A valine on a strand of the target, a bacterial HicB family protein, sits at the centre of this binding site. An 82-residue minibinder lays a strand of its own alongside, sharing backbone hydrogen bonds, and brings a helix against the valine's side chain. All structures and binding effects described here come from a model, and none is an experimental result.

Target sequence: MMRYRGYEARVEPDPRAGILHGEVVGIRDVITFQAESADQIEQAFHDSVDYYLGFCRRRGEHPETPGQ

Starting binder: MKSLLEILREELSEIIKESKDKEELVKRFVKWEIRKALEHPIDPKDFAEVIAEVFSKHGIRYYFTDPASKKPEEEVKHNNLQ

Backbone model:
């Protein structure tokens, strides 16, 4: 399971589409990402967390953190 | 005859209503999203807008990232309507 900036993500392959897809776990918000390879999926995870945190900051909303 | 986008709205809404928890919702949603993208030539912006609209209508904050399309920080952002 991947970890970045205090978030954890689960990755599952989709053999039919030939991709990997991921979900940030431990929070209510739905944050997903996908990529074609293991190298790309880790980058997608980092980008999704960075985007989520930036988006919450722009809206003046407190981002969820795992364990809350 | 319903448009493709209206069909997509209805299908995603049903997935949300039928799913018992977040884990089931995400599993069904992701498989549905991938299948529809493979089956139909959908403008990615239109598809993302439909998804965000439906999730927002059901009180769900949704964020999606695909770095293969563009520059990661600038091109993979989603709007959350909630």
């Amino acid at each position: 399971m991947m970890r970045y900036r205090g978030y954890e993500a689960r990755v599952e392959p989709d053999p039919r589409a030939g991709i990997l897809h991921g979900e940030v776990v431990g929070i209510r918000d739905v944050i997903t990402f996908q990529a074609e390879s293991a190298d790309q999926i880790e980058q997608a995870f980092h980008d999704s967390v960075d985007y989520y945190l930036g988006f919450c900051r722009r809206r003046g909303e407190h981002p969820e953190t795992p364990g809350q | 005859m319903k448009s493709l986008l209206e069909i997509l709205r209805e299908e995603l809404s049903e997935i949300i209503k039928e799913s018992k928890d977040k884990e089931e919702l995400v599993k069904r949603f992701v498989k549905w999203e991938i299948r529809k993208a493979l089956e139909h030539p959908i403008d990615p912006k239109d598809f993302a807008e439909v998804i965000a609209e439906v999730f927002s209508k059901h009180g769900i904050r949704y964020y999606f990232t695909d770095p293969a399309s563009k520059k990661p920080e600038e091109e993979v952002k989603h709007n959350n309507l909630q």

Each mutant is compared with the working design, the best binder found up to that point.

## Mutant 1: position 63

The first replacement is Tyr63 to Phe. This binder tyrosine pairs its backbone with target Val30 and Thr32, while its ring rests against Asp29, Ile31, Tyr52 and Phe55.

Predicted affinity rises, and the mutant becomes the working design. Phenylalanine keeps those contacts and adds target Tyr51. This largely aromatic pocket probably suits a ring with no hydroxyl to bury.

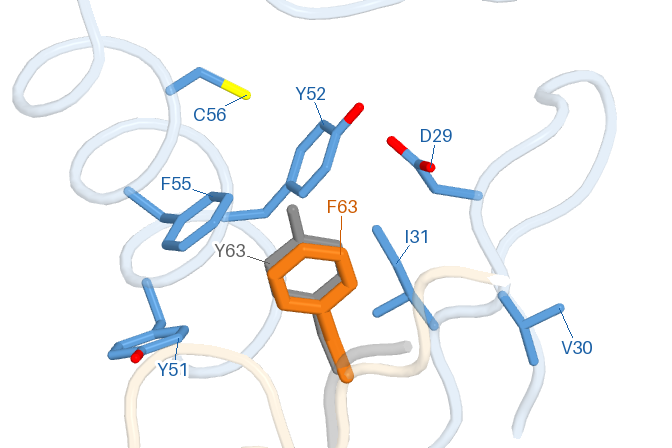
Tyr63 to Phe near target Ile31, Tyr51, Tyr52 and Phe55, with the old side chain gray, the new one orange and the target's residues blue. These views use one predicted model apiece and draw its polar contacts as dashes; the text goes by what most predictions agree on, which may be fewer bonds.

## Mutant 2: position 22

Lys22 to Leu alters the binder's second helix. The lysine forms a salt bridge with target Glu23, hydrogen-bonds to the backbone of Val24, Ile27 and Asp29, and touches Val30.

The predicted effect is negative, so lysine stays. Leucine lies against target Arg28 and Val30 but makes none of the polar bonds. The backbone carbonyls here likely need a donor, which a hydrocarbon cannot supply.

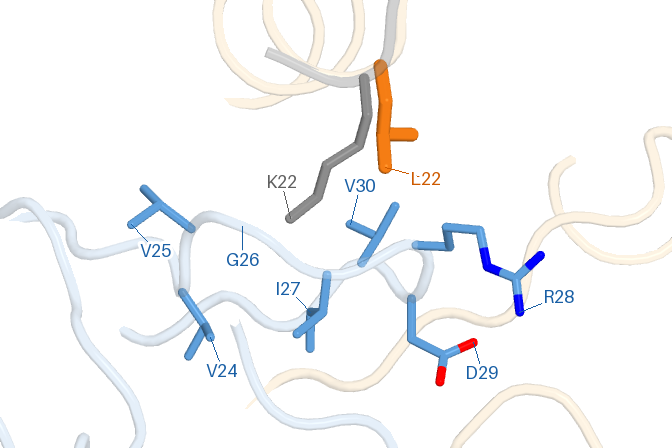
Lys22 to Leu beside the target stretch from Val24 to Val30.

## Mutant 3: positions 60 to 63

This mutant combines Ile60 to Lys, Arg61 to Leu, Tyr62 to Glu and Phe63 to Met. Binder Ile60 and Tyr62 touch target Val30, Arg61 forms salt bridges with target Asp29 and Glu61, and Phe63 fills the aromatic pocket.

By the model, it is far less likely to bind, and it is dropped. It cannot be placed reliably on the target. Putting charges around a valine while removing salt bridges and a buried ring could all contribute.

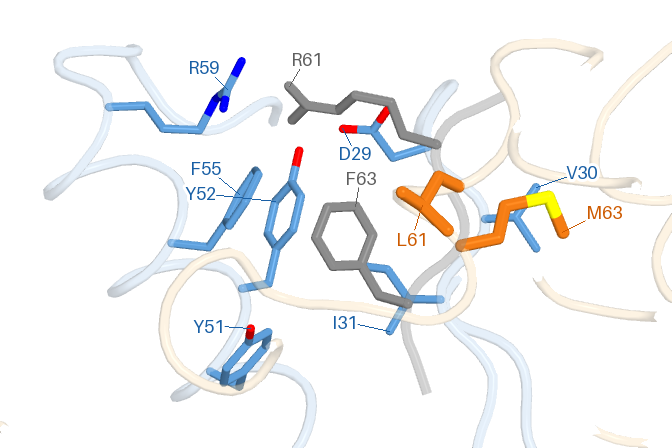
Phe63 to Met and Arg61 to Leu, laid onto the earlier pose, near target Asp29, Val30, Tyr52 and Phe55.

## Mutant 4: position 67

Pro67 to Ala falls just past the binder's strand, where the proline has no lasting contact with the target in the working design.

The predicted effect is positive, and alanine is carried forward. It makes a backbone hydrogen bond with target Gln34 and touches Ala35, while binder Ala68 reaches target Glu36. Proline lacks an amide hydrogen, so replacing it plausibly lets the strand pairing run further.

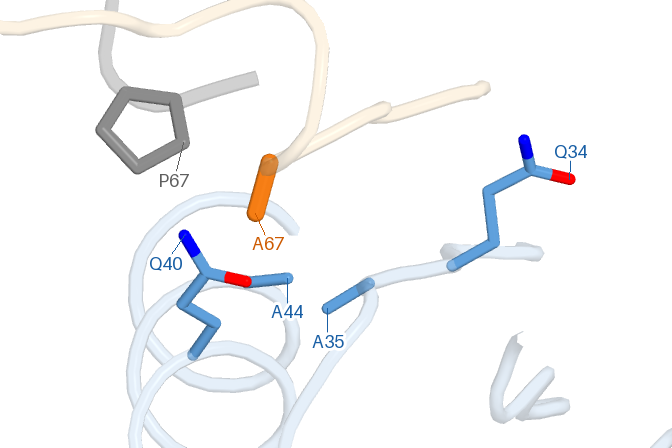
Pro67 to Ala near target Gln34 and Ala35, with the old binder laid onto the new pose.

## Mutant 5: positions 58, 65, 71 and 72

The replacements are His58 to Phe, Thr65 to Ile, Lys71 to Ser and Pro72 to Thr. Of these, only Thr65 engages the target, pairing with the backbone of Thr32 and Gln34, touching Ala44 and hydrogen-bonding to Ser48.

Predicted affinity rises, and all four enter the working design. Ile65 keeps the pairing and leans on target Asp47 and Ser48, while the other three stay off the interface. Binder Asn80 gains a hydrogen bond to target Tyr51, and Lys22 loses its salt bridge. Isoleucine may fit better against the target helix, but its share of the gain is not isolated.

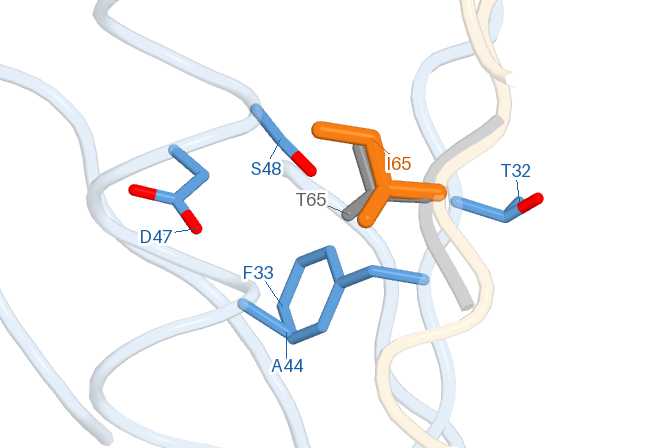
Thr65 to Ile among target Thr32, Phe33, Ala44, Asp47 and Ser48.

## Mutant 6: position 62

Tyr62 to Phe removes the hydroxyl from a binder ring that rests on target Val30.

Predicted affinity falls sharply, and tyrosine is retained. The new ring still touches Val30, but the binder's second helix rearranges its contacts. Lys22 regains its salt bridge, while Val26, Ile34 and Leu38 lose target Val30, His21 and Arg16, respectively. The hydroxyl may help position that helix, though it makes no evident bond to the target.

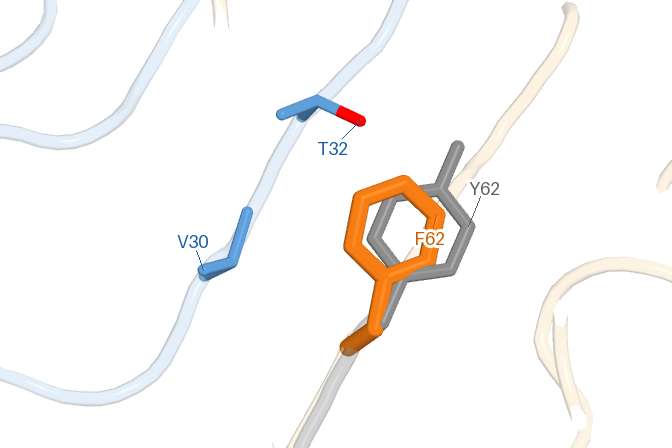
Tyr62 to Phe next to target Val30 and Thr32.

## Mutant 7: positions 34, 63, 65 and 82

Here Ile34 to Thr joins Phe63 to Pro, Ile65 to Val and Gln82 to Arg. Binder Ile34 touches target Asp14, Ile19 and His21, Phe63 and Ile65 pair with the target strand, and Gln82 touches target Phe55.

The predicted effect is negative, and none is kept. The binder shifts, and positions 63 and 65 lose their backbone bonds. Thr34 retains only target Ile19, and Arg82 grazes target Gln34. A proline interrupting the strand is a likely cause, though it is not tested alone.

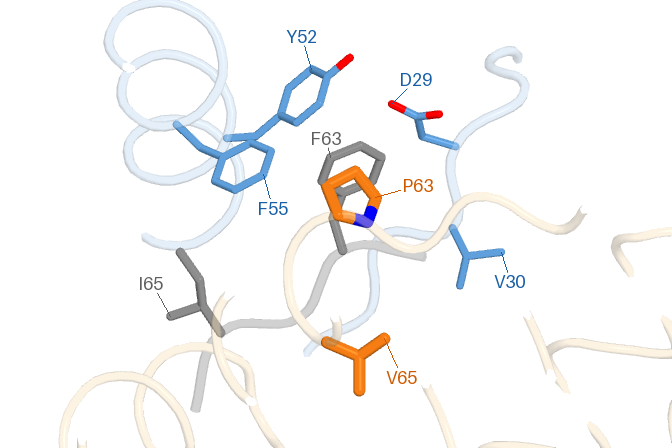
Phe63 to Pro and Ile65 to Val near target Asp29, Val30, Tyr52 and Phe55, with the old binder laid onto the new pose.

## Mutant 8: positions 35, 63, 66 and 80

This mutant carries Arg35 to Gln, Phe63 to Trp, Asp66 to Asn and Asn80 to Ala. Binder Arg35 lies against target Arg16, Phe63 occupies the pocket, and Asp66 and Asn80 hydrogen-bond to target Gln34 and Tyr51, respectively.

The model finds it much less likely to bind, so the working design stands. Both hydrogen bonds disappear, and Gln35 only brushes Arg16. Tryptophan keeps the same pocket neighbours but might crowd them. The blame cannot be assigned to any one replacement.

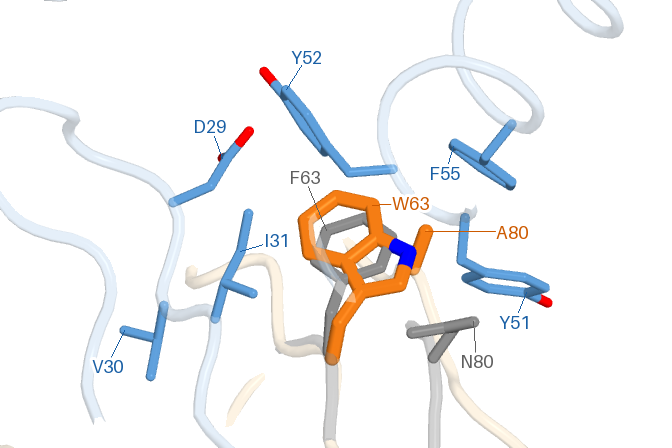
Phe63 to Trp and Asn80 to Ala around target Ile31, Tyr51, Tyr52 and Phe55.

## Mutant 9: positions 22, 38, 65 and 68

Lys22 to Gln comes with Leu38 to Gln, Ile65 to Val and Ala68 to Leu. On the target, the lysine bonds to the backbone of Ile27 and Asp29, the leucine touches Arg16 and Ala17, the isoleucine meets Asp47 and Ser48, and the alanine meets Glu36.

Predicted affinity falls, and the set is discarded. Gln22 loses the bond to Asp29, Gln38 hydrogen-bonds to Arg16's backbone, and Val65 and Leu68 keep similar contacts. Binder Asn80 also lets go of target Tyr51. The weaker anchoring at position 22 may contribute, as with leucine there.

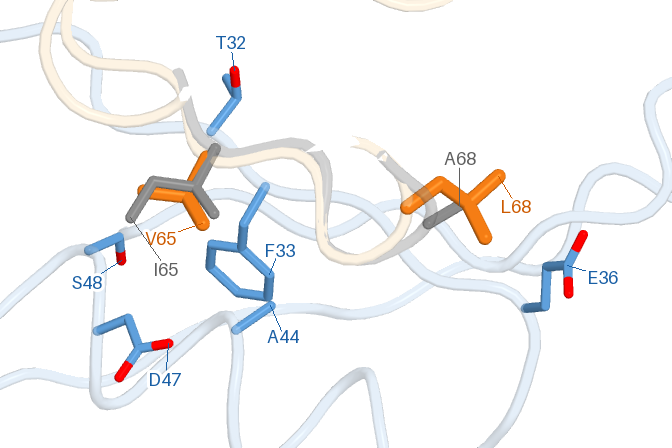
Ile65 to Val and Ala68 to Leu near target Glu36, Ala44, Asp47 and Ser48.

## Mutant 10: position 33

Glu33 to Gln removes a charge from a binder residue that only skims target Gln34.

The mutant is more likely to bind, by the model, and becomes the working design. Gln33 has no persistent target contact, though binder Val30 now touches target Thr32. The contacts do not clearly explain the gain. One less negative charge near an acidic target may help.

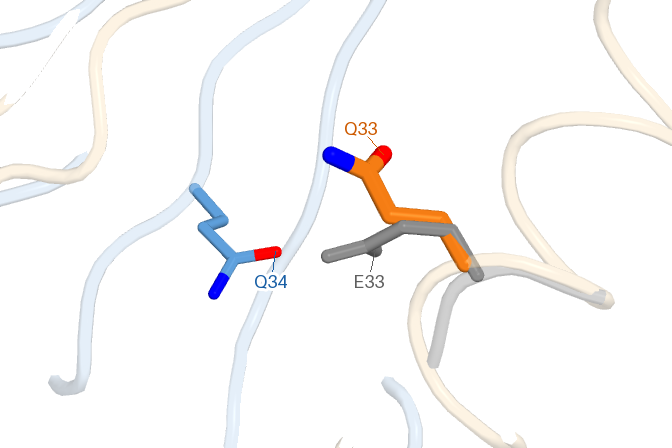
Glu33 to Gln near target Gln34.

## Mutant 11: position 62

Tyr62 to Phe is now made alongside Gln33, with the tyrosine still resting on target Val30.

The predicted effect is strongly negative, and tyrosine stays. Phenylalanine keeps its contact, and binder Gln33 gains a hydrogen bond to target Gln34. However, binder Val26, Val30 and Arg35 lose their contacts with target Val30, Thr32 and Asp14, respectively. This again suggests that the hydroxyl helps seat the helix.

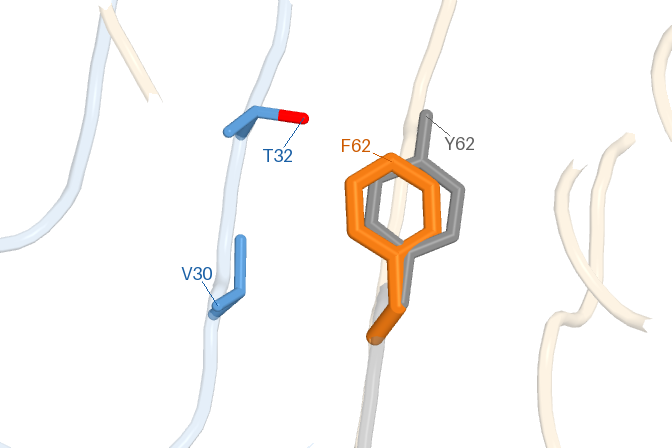
Tyr62 to Phe beside target Val30 and Thr32.

## Mutant 12: position 73

Glu73 to Asp shortens a binder loop residue that does not engage the target.

Predicted affinity is essentially unchanged, and glutamate remains. Aspartate is also off the interface and carries the same charge. A new contact between binder Ala68 and target Ala35 brings no evident benefit.

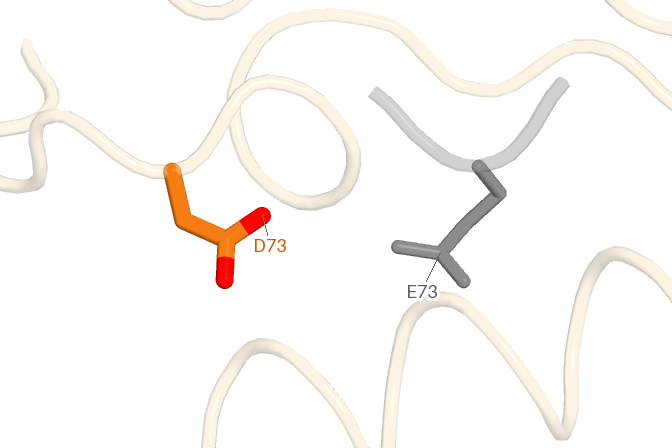
Glu73 to Asp, with the old binder laid onto the new pose and no target residue close enough to draw.

## Mutant 13: positions 34, 38, 39 and 68

The replacements are Ile34 to Met, Leu38 to Val, Glu39 to Asp and Ala68 to Glu. Binder Ile34 covers target Ile19 and His21, Leu38 touches target Arg16 and Ala17, Glu39 grazes that arginine, and Ala68 meets target Glu36.

Predicted affinity falls steeply, and the mutant is set aside. Met34 loses His21, the shorter Val38 and Asp39 no longer reach the target, and Glu68 puts its negative charge beside Glu36. Binder Arg35 loses its salt bridge to target Asp14. Poorer packing and repulsion may both be involved.

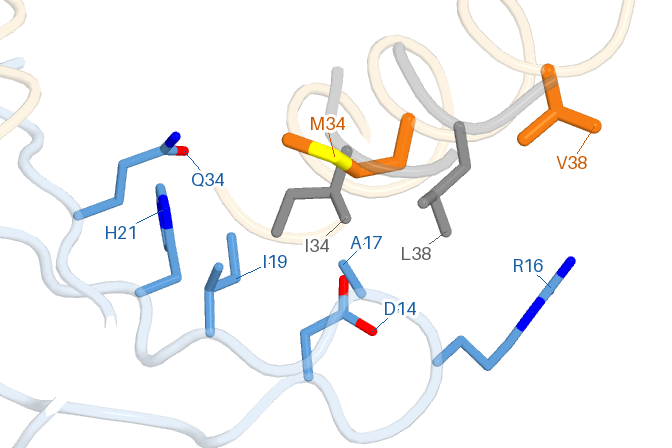
Ile34 to Met and Leu38 to Val facing target Arg16, Ala17, Ile19 and His21.

## Mutant 14: positions 27, 38, 64 and 78

Lys27 to Arg is combined with Leu38 to Arg, Phe64 to Glu and His78 to Leu. On the target, the lysine skims Arg10, the leucine touches Arg16 and Ala17, and the phenylalanine lies across Thr32, Phe33 and Gln34. The histidine has no regular partner.

This mutant is far less likely to bind in the model and is not kept. Arg38 approaches the like charge of target Arg16, Glu64 hardly meets the strand, and Arg27 loses contact. Leu78 reaches target Tyr51, which apparently cannot offset the nonpolar contacts lost elsewhere.

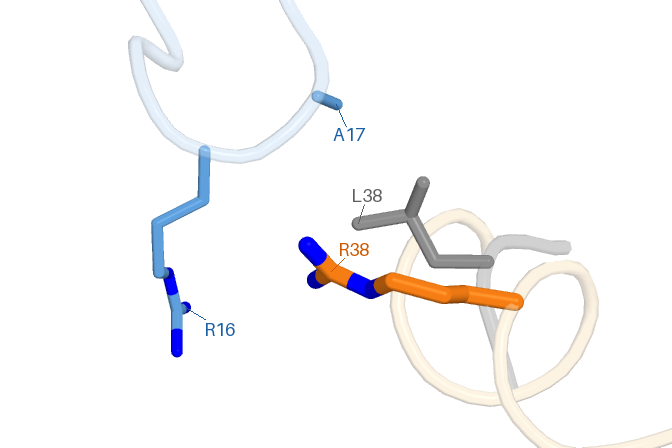
Leu38 to Arg near target Arg16 and Ala17.

## Mutant 15: position 7

Ile7 to Lys changes the binder's first helix, at a position with no target contact.

The predicted effect is neutral, so isoleucine stays. Lysine is likewise clear of the target, which probably explains the indifference.

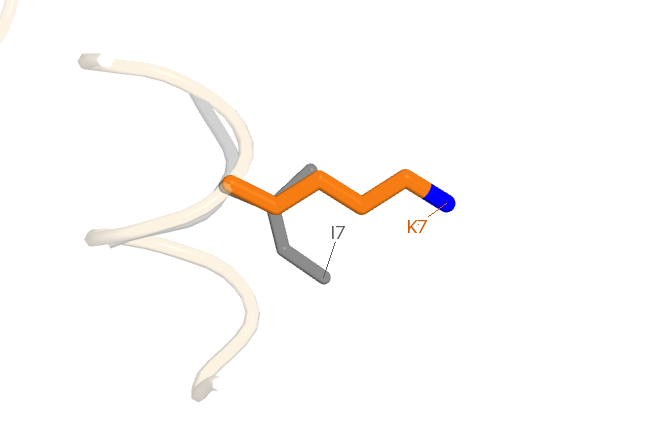
Ile7 to Lys, with no target residue near enough to draw.

## Mutant 16: position 38

Leu38 to Arg is made alone, replacing the binder leucine that rests on target Arg16 and Ala17.

Predicted affinity falls a long way, and leucine is retained. The arginine loses that packing and sits near Arg16's positive charge. Binder Arg35 loses its salt bridge to target Asp14, and binder Val30 parts from target Thr32. Repulsion probably unsettles the helix, and this replacement could by itself account for the result of mutant 14.

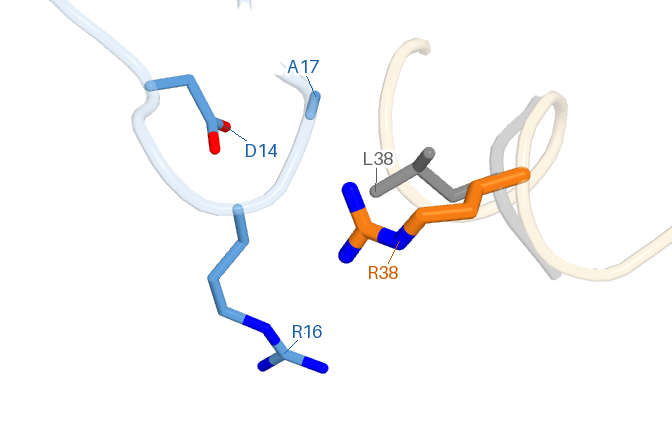
Leu38 to Arg facing target Asp14, Arg16 and Ala17.

## Mutant 17: position 66

Asp66 to Asn neutralizes a binder side chain that hydrogen-bonds to target Gln34.

The model sees no real change in affinity, and aspartate remains. Asparagine only brushes Gln34, so the bond seems to be worth little. The loss in mutant 8 probably came from its other replacements.

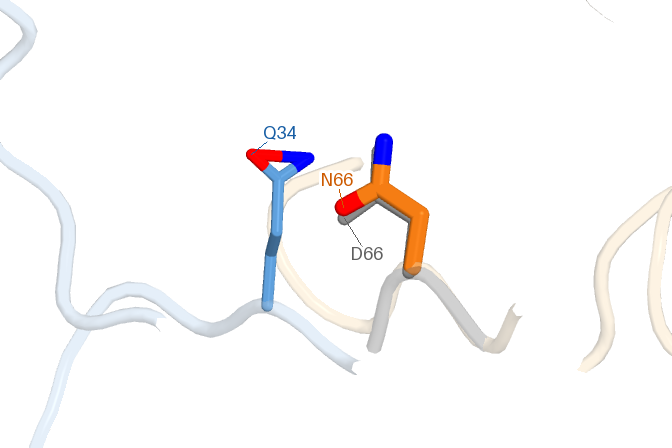
Asp66 to Asn next to target Gln34.

## Mutant 18: position 76

Val76 to Ile enlarges a binder loop residue that grazes target Tyr51.

Predicted affinity holds level, and valine stays. Isoleucine makes no lasting contact, so its extra carbon seems to go unused.

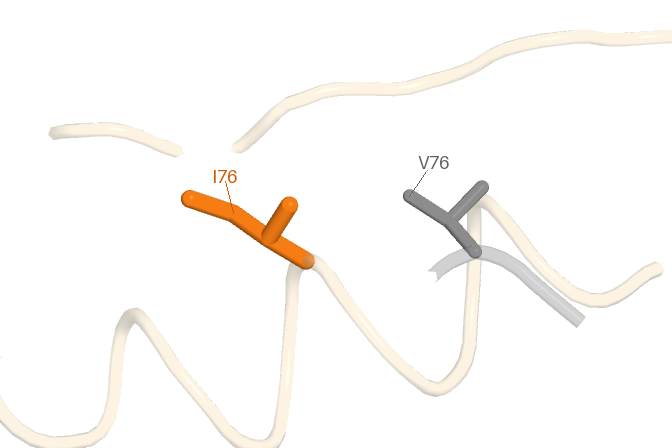
Val76 to Ile, with the old binder laid onto the new pose and no target residue within drawing range.

## Mutant 19: position 76

Val76 to Ala trims the same binder residue at the fringe of target Tyr51.

The predicted effect is negligible, and the working design is unchanged. Alanine does not engage the target either, suggesting that size matters little here.

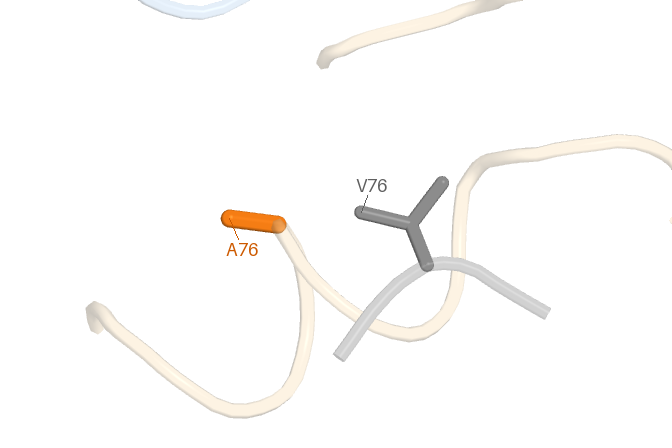
Val76 to Ala, with the old binder laid onto the new pose and no target residue nearby to draw.

## What the target wants

The best design is mutant 10, with a confidently modelled interface and a predicted affinity far above the start. It carries Glu33 to Gln, His58 to Phe, Tyr63 to Phe, Thr65 to Ile, Pro67 to Ala, Lys71 to Ser and Pro72 to Thr.

Final binder: MKSLLEILREELSEIIKESKDKEELVKRFVKWQIRKALEHPIDPKDFAEVIAEVFSKFGIRYFFIDAASKSTEEEVKHNNLQ

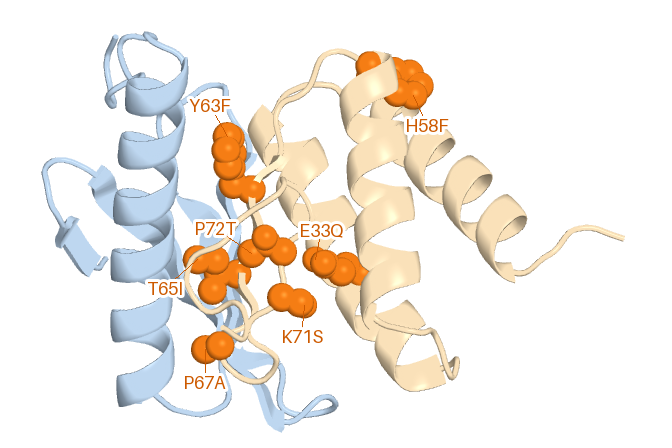
The final complex, with the target pale blue, the binder pale orange and the side chains that differ from the start as orange spheres.

The predictions favor a binder that pairs its backbone with the target strand from Val30 to Gln34, with no proline in that pairing. Along the binder's strand, they favor tyrosine at 62 over target Val30, phenylalanine at 63 in the aromatic pocket and alanine at 67. Binder Ile60, Arg61, Phe64 and Ile65 also carry the interface, though they were changed only in combinations.

On the binder's second helix, the model prefers lysine at 22 to bond with the target backbone, neutral glutamine at 33 and leucine at 38, with Ile34 covering target Ile19 and His21. Binder positions 7, 66, 73 and 76 tolerate the replacements tried. The changes most clearly disfavored by the predictions are removing the hydroxyl of binder Tyr62, putting a hydrocarbon in place of binder Lys22, and placing a positive charge at 38 beside target Arg16.